# Fitting a nanobody to a helical face of flavin reductase

How does a binder cover a surface that is part oil and part charge? This site on flavin reductase sets the aromatic rings of a helix beside acidic side chains, with an extended stretch of backbone nearby. A nanobody has to shield the rings from water while giving the polar groups suitable partners.

The target sequence, possibly one domain of the protein, is: MTTHGPVLPMWSCGGCGGPWPCATRRHELRAEFAGTPVSLALYMGSYLVWAAEDLTWVPAGLLHRRFLGWVR

The starting nanobody is: QVQLVESGGGLVQPGGSLRLSCAASGFTSSKYDMGWYRQAPGKQRELVARFFSFGTTIYADSVKGRFTISGDNAKNTVYLQMNSLKPEDTAVYYCNANELIRGSGGGIYHYWGQGTQVTVSS

Structure prediction before any mutation:
Amino acid sequence: MTTHGPVLPMWSCGGCGGPWPCATRRHELRAEFAGTPVSLALYMGSYLVWAAEDLTWVPAGLLHRRFLGWVR
Amino acid sequence: QVQLVESGGGLVQPGGSLRLSCAASGFTSSKYDMGWYRQAPGKQRELVARFFSFGTTIYADSVKGRFTISGDNAKNTVYLQMNSLKPEDTAVYYCNANELIRGSGGGIYHYWGQGTQVTVSS
Repeated sequence: MTTHGPVLPMWSCGGCGGPWPCATRRHELRAEFAGTPVSLALYMGSYLVWAAEDLTWVPAGLLHRRFLGWVR
Repeated sequence: QVQLVESGGGLVQPGGSLRLSCAASGFTSSKYDMGWYRQAPGKQRELVARFFSFGTTIYADSVKGRFTISGDNAKNTVYLQMNSLKPEDTAVYYCNANELIRGSGGGIYHYWGQGTQVTVSS
């Protein structure tokens, strides 16, 4: 469980106020999915699907980088 | 108020099977993911499997090919079919859910079940 979850519809981090996933959340997720980067990518890709419904003005490439570019 | 109702644990011999279920009562959203973490004595809690309401499934490498997670979105329920069980699978299995709620106060809300014991022993 984390206090660094997204606040909708802007998908800002509820813990630190920056764009979700924040640095803290990325660290937590890397630890949770240690050794399973494909699973982490699926997890983050699934949340990207939901975020894209809210962040309709953000180019898809930037959203992809934001949600998946830090996964390995 | 959301509650996770878990069932299906128990004692089984190596090579056996068990089926866990977890039902969310009180969800107001059709967008969620649910699944299990497990924790053995003296070890850190680890991911087992997750089901996203739009159909995506995720597995830990240690259970791939032996465990299958599935969902019934009409009942907000997920099932974990555990086959070819090993002593190393012995743990308390905790259902966990993330509910995505839009609107005033929107966000992702997290819920935990009480856990169910799975024991694999001859």

Residues are numbered sequentially along each chain, with no antibody numbering scheme. Every structure and binding effect here is a model's plausible estimate, and none has been measured. Each mutant makes one change to the nanobody and is compared with the parent, the best design up to that point.

1. What does F54G do in CDR2? Result: predicted binding is weaker, and the parent stays. The binder's F54 lies against the target's S46 and W50, while glycine makes no lasting contact. Removing the ring probably leaves this part of the helix uncovered.

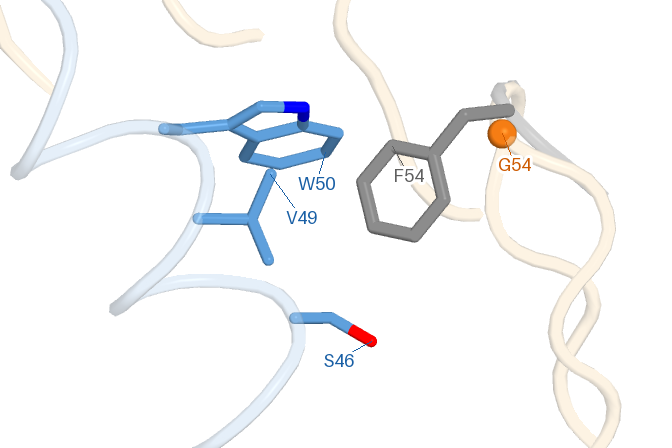
F54G near the target's S46, V49 and W50, with the old side chain in gray, the new one in orange and target residues in blue. Here and below, any dashes link polar atoms that lie close in one sampled model; a bond that most other predictions lack is treated as absent in the text.

2. How does T57S, also in CDR2, fare? Result: the mutant is expected to be a weaker binder and is set aside. Threonine only grazes the target's L42, and serine loses that touch. Farther away, the binder's R102 loses its hydrogen bond to the backbone of target W50. The local contacts do little to explain why one methyl group matters.

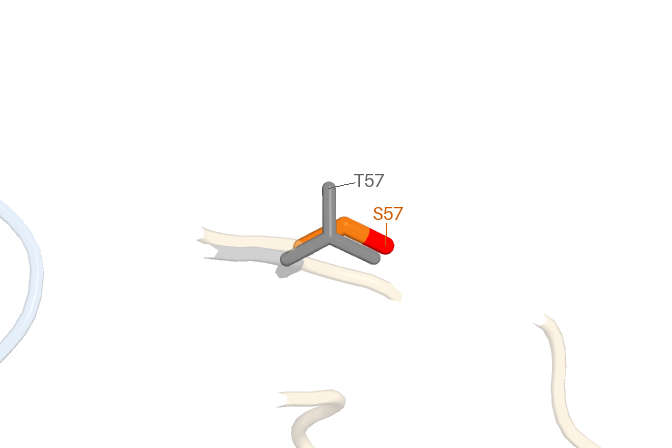
T57S, with no target residue close enough to be drawn.

3. What happens with K31Y in CDR1? Result: predicted binding is stronger, and this mutant becomes the parent. Lysine rests on the target's W50 and forms a salt bridge with its E53. Tyrosine keeps both partners, now reaching the acid through a hydrogen bond. A rigid ring may suit the tryptophan better than a flexible chain does. CDR3 also gains contacts: binder R102 settles against target E53, binder G105 pairs with the backbone of target L8, and binder I108 reaches target W20.

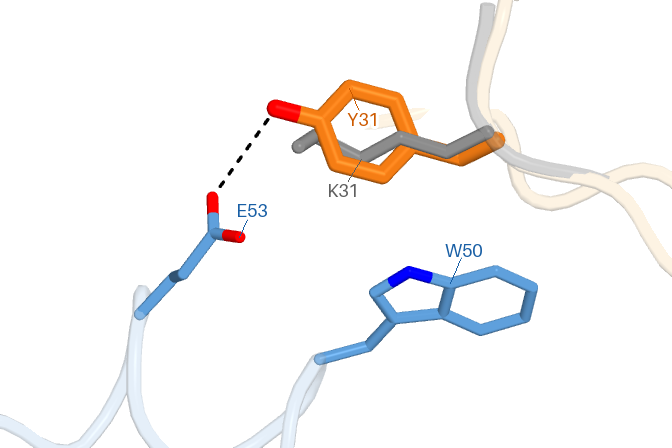
K31Y beside the target's W50 and E53.

4. What is the effect of G107F in CDR3? Result: predicted binding is much weaker, so the glycine stays. It only brushes the target's P6 and L8, whereas phenylalanine lies along the target's G5, P6 and V7. However, binder R102 loses its salt bridge to target E53, and binder I108 leaves target W20. Seating this particular ring may shift the loop at the expense of more useful contacts.

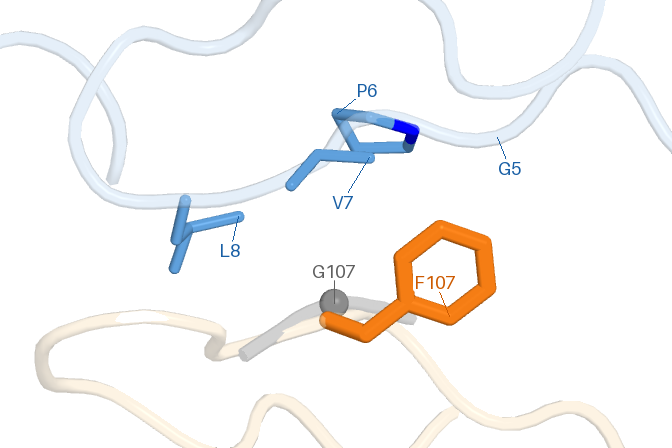
G107F with the target's G5, P6, V7 and L8.

5. How does R102T in CDR3 compare? Result: the mutant is expected to be a far weaker binder and is dropped. Arginine forms salt bridges with the target's E53 and D54 and donates a hydrogen bond to the backbone of its W50. Threonine has neither the reach nor the charge for that job. The mutant cannot be placed reliably on the target, so its own contacts are unknown.

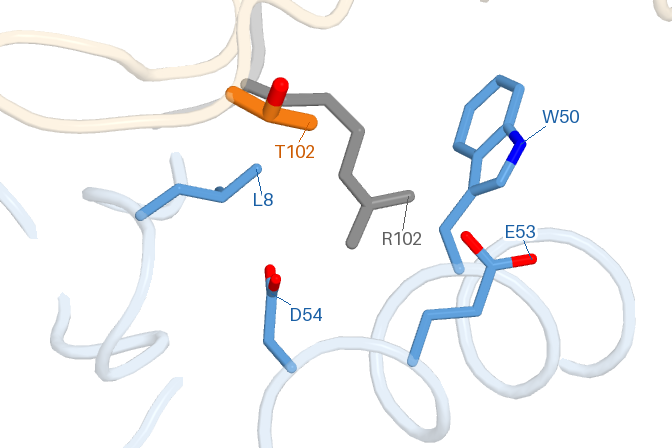
R102T with the target's L8, W50, E53 and D54.

6. What does G105M do in the same loop? Result: the parent stays, because predicted binding is much weaker. Glycine makes a backbone-to-backbone hydrogen bond with the target's L8, a residue that methionine merely skims. Binder I108 also loses target W20, although binder H110 picks up target M1. Glycine can adopt backbone angles that other residues resist, and this pairing may depend on them.

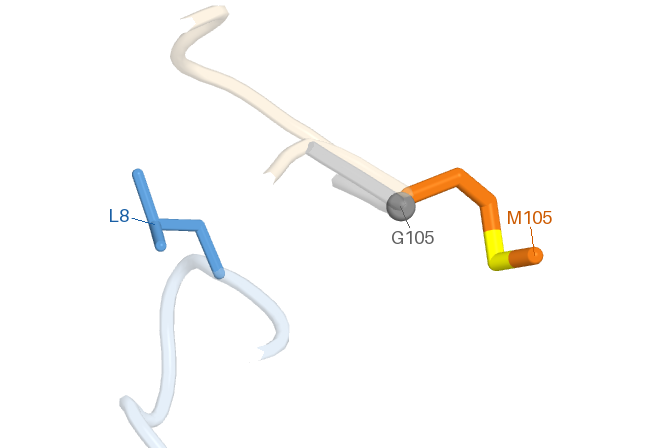
G105M next to the target's L8.

7. What comes of I108L in CDR3? Result: this is expected to be a stronger binder, and it becomes the parent, carrying K31Y with it. Isoleucine touches the target's P6, W20 and Y47, while leucine keeps only the proline and tyrosine. The contacts alone do not explain the gain. Moving the branch point away from the backbone may allow a more relaxed fit.

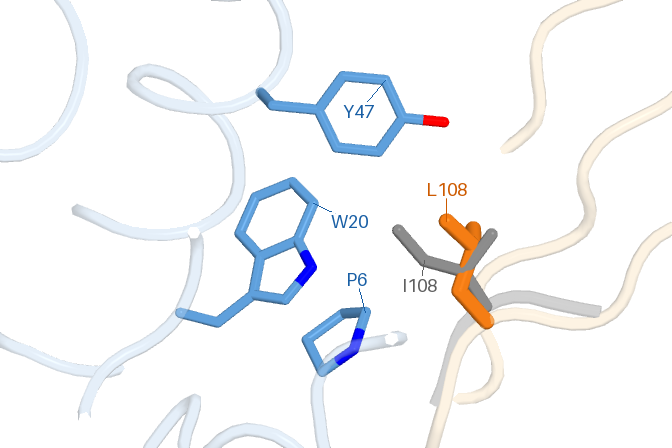
I108L among the target's P6, W20 and Y47.

8. How does F52Y in CDR2 turn out? Result: predicted binding is far weaker, and the change is discarded. Phenylalanine nestles among the target's Y43, S46, Y47 and W50, but tyrosine keeps only the first two. Hydrogen bonds also vanish from binder D33 to target Y47 and from binder R102 to the backbone of target W50. The added hydroxyl may make the rigid side chain too long for this space.

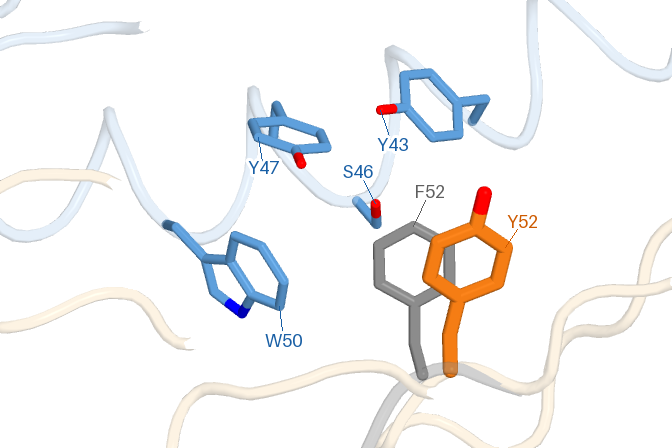
F52Y with the target's Y43, S46, Y47 and W50.

9. What about F54Y in CDR2? Result: the mutant is expected to be a weaker binder, so the parent is unchanged. Tyrosine keeps phenylalanine's contacts with the target's S46 and W50, adds its V49, and hydrogen bonds to both the side chain and backbone of that serine. Binder R102 also reaches target L8. These gains do not account for the outcome, though the new bonds may fail to repay the cost of taking a hydroxyl out of water.

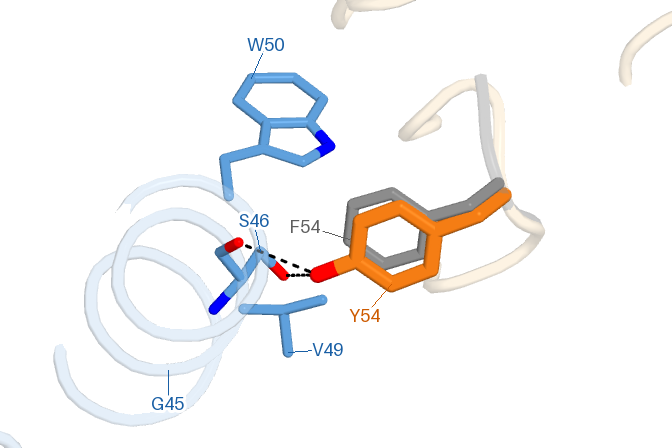
F54Y with the target's G45, S46, V49 and W50.

10. What does G107H do in CDR3? Result: predicted binding is about the same, and the parent is kept. Histidine trades glycine's faint contacts with the target's P6 and L8 for a contact with its V7, and binder R102 gains target L8. The arginine's salt bridges survive here. The position can evidently hold a side chain, so the trouble with phenylalanine probably lies in how that ring sits.

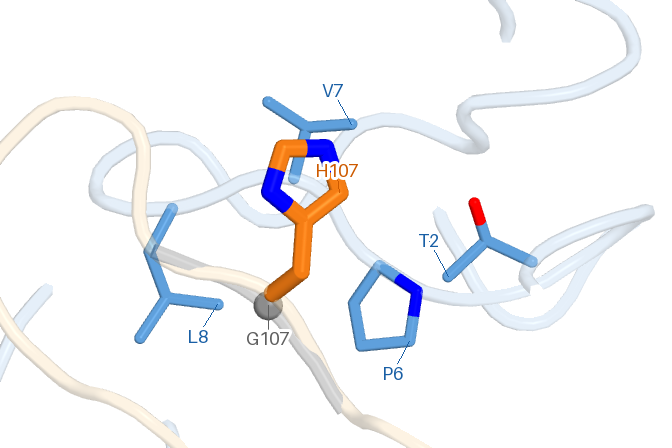
G107H near the target's T2, P6, V7 and L8.

11. How does F54V in CDR2 compare? Result: predicted binding is weaker, and phenylalanine stays. Valine still touches the target's W50 but loses its S46, which instead forms a hydrogen bond with binder T56. A short, branched side chain probably covers too little of the helix.

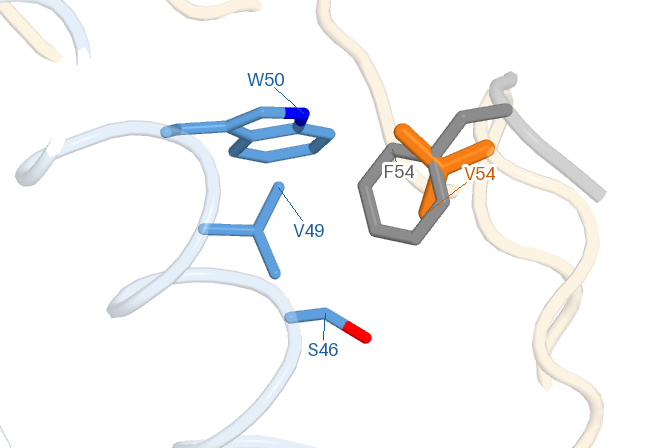
F54V with the target's S46, V49 and W50.

12. What follows from R102Y in CDR3? Result: a much weaker binder is expected, and the mutant is set aside. Tyrosine preserves the hydrogen bond to the backbone of target W50 and leans on the target's L8 and D54. Arginine's salt bridges are gone, however, as is the hydrogen bond from binder Y31 to target E53. A neutral donor appears to be a poor substitute for positive charge beside these acids.

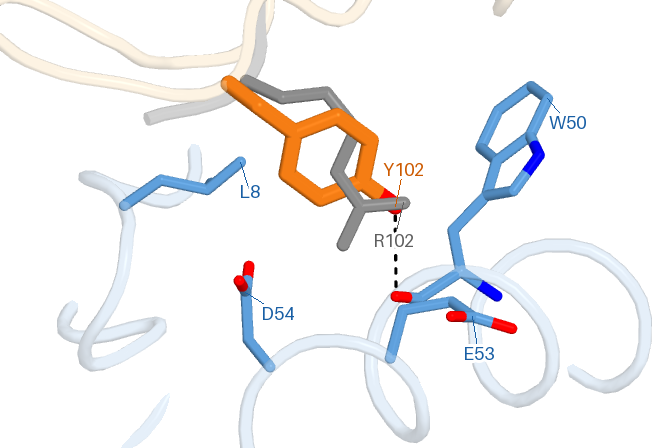
R102Y with the target's L8, W50, E53 and D54.

13. What is the effect of L100D in CDR3? Result: predicted binding is far weaker, so leucine is retained. It sits in a hydrophobic cluster formed by the target's L8, W11 and W50. The model finds no dependable arrangement for the mutant complex. Aspartate would probably have to bury a negative charge among nonpolar groups, with the target's acids nearby.

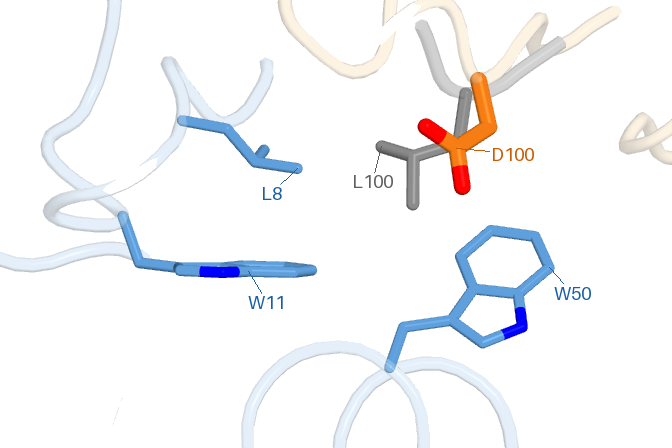
L100D with the target's L8, W11 and W50.

14. How does R102H in CDR3 fare? Result: it is expected to be a weaker binder, and the parent stays. Histidine touches only the target's L8, giving up arginine's salt bridges and its hydrogen bond to the target backbone. Binder G105 also loses its pairing with target L8. The penalty is smaller than for threonine or tyrosine, but all three suggest that this position benefits from a long, positively charged side chain.

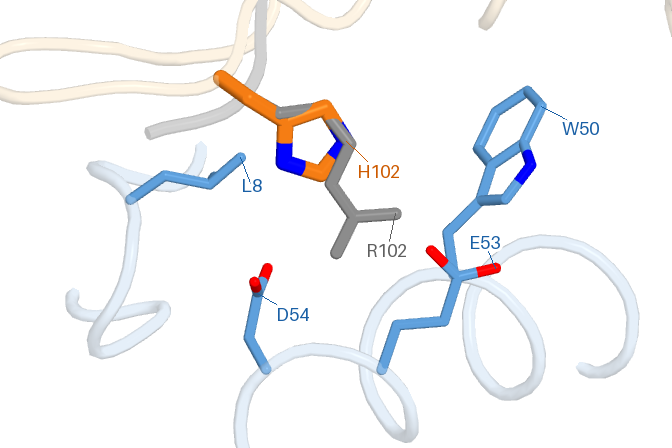
R102H with the target's L8, W50, E53 and D54.

15. What happens with F52Q in CDR2? Result: predicted binding is stronger, and this mutant becomes the parent, alongside K31Y and I108L. Glutamine gives up phenylalanine's contacts with the target's Y47 and W50, keeps its Y43, and hydrogen bonds to its S46. Around it, binder S53 meets target W50, binder T56 meets target L42, and binder F54 moves from target S46 to V49. Binder Y59 loses its backbone hydrogen bond to target S39. Unlike tyrosine, glutamine can bend to position its polar tip, which may let the loop settle more favorably.

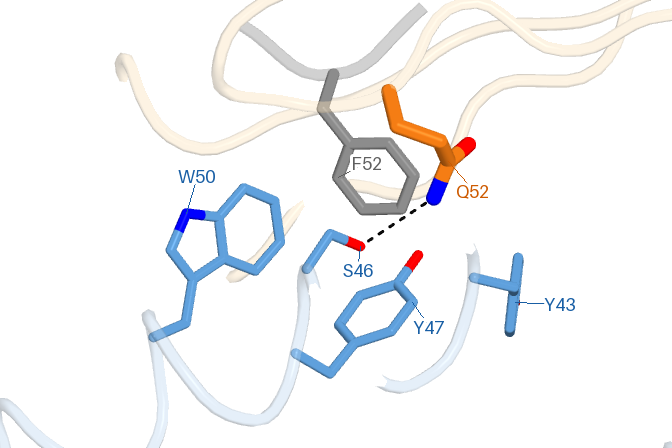
F52Q with the target's Y43, S46, Y47 and W50.

16. What does F54L do in CDR2? Result: predicted binding is essentially unchanged, and the parent is kept. Phenylalanine now rests on the target's V49 and W50, while leucine has no persistent contact. The contacts do not explain why this costs so little. Position 54 may matter less with Q52 in the binder, but the other replacements were all made alongside F52, so that remains uncertain.

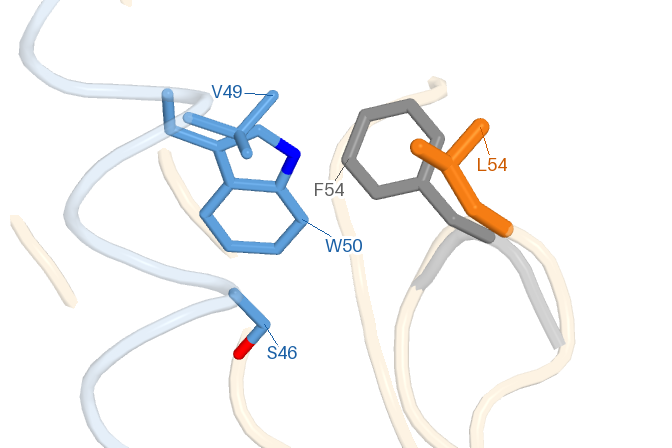
F54L with the target's S46, V49 and W50.

The best design overall is K31Y+F52Q+I108L. Its predicted binding is much stronger than that of the starting nanobody, and its interface is modelled with confidence.

Its sequence is: QVQLVESGGGLVQPGGSLRLSCAASGFTSSYYDMGWYRQAPGKQRELVARFQSFGTTIYADSVKGRFTISGDNAKNTVYLQMNSLKPEDTAVYYCNANELIRGSGGGLYHYWGQGTQVTVSS

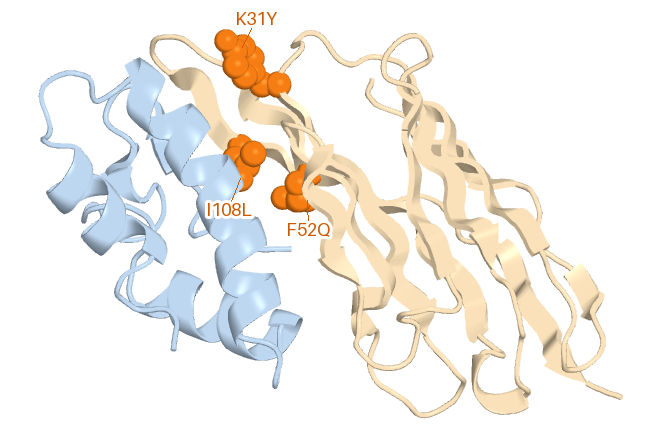
The whole final complex, with the target in pale blue, the binder in pale orange and the side chains that differ from the start as orange spheres.

So what does this target want? The predictions favor a CDR3 with a long positive side chain, R102, at the target's E53 and D54, and a hydrophobic one, L100, among its L8, W11 and W50. They also favor a binder glycine at 105, which joins G106 in pairing with the backbone of target L8, and a leucine at 108 against target P6 and Y47.

Along the helix, the predictions favor side chains that combine surface contact with a well-placed hydrogen bond: binder Y31 at target W50 and E53, and binder Q52 at target Y43 and S46. Binder position 54 does well with phenylalanine or, alongside Q52, leucine. The binder's D33 and N98 hydrogen bond to target Y47, and its framework Y37 and L47 meet target E32 and F33, though none of these was varied.

In the binder, the predictions argue against losing the charge at 102, putting an acid at 100, or placing methionine at 105 or phenylalanine at 107. They also disfavor tyrosine at 52, serine at 57, and glycine, valine or tyrosine at 54. Extra contacts at the changed position are a poor guide by themselves, so check what happens to the rest of the interface too.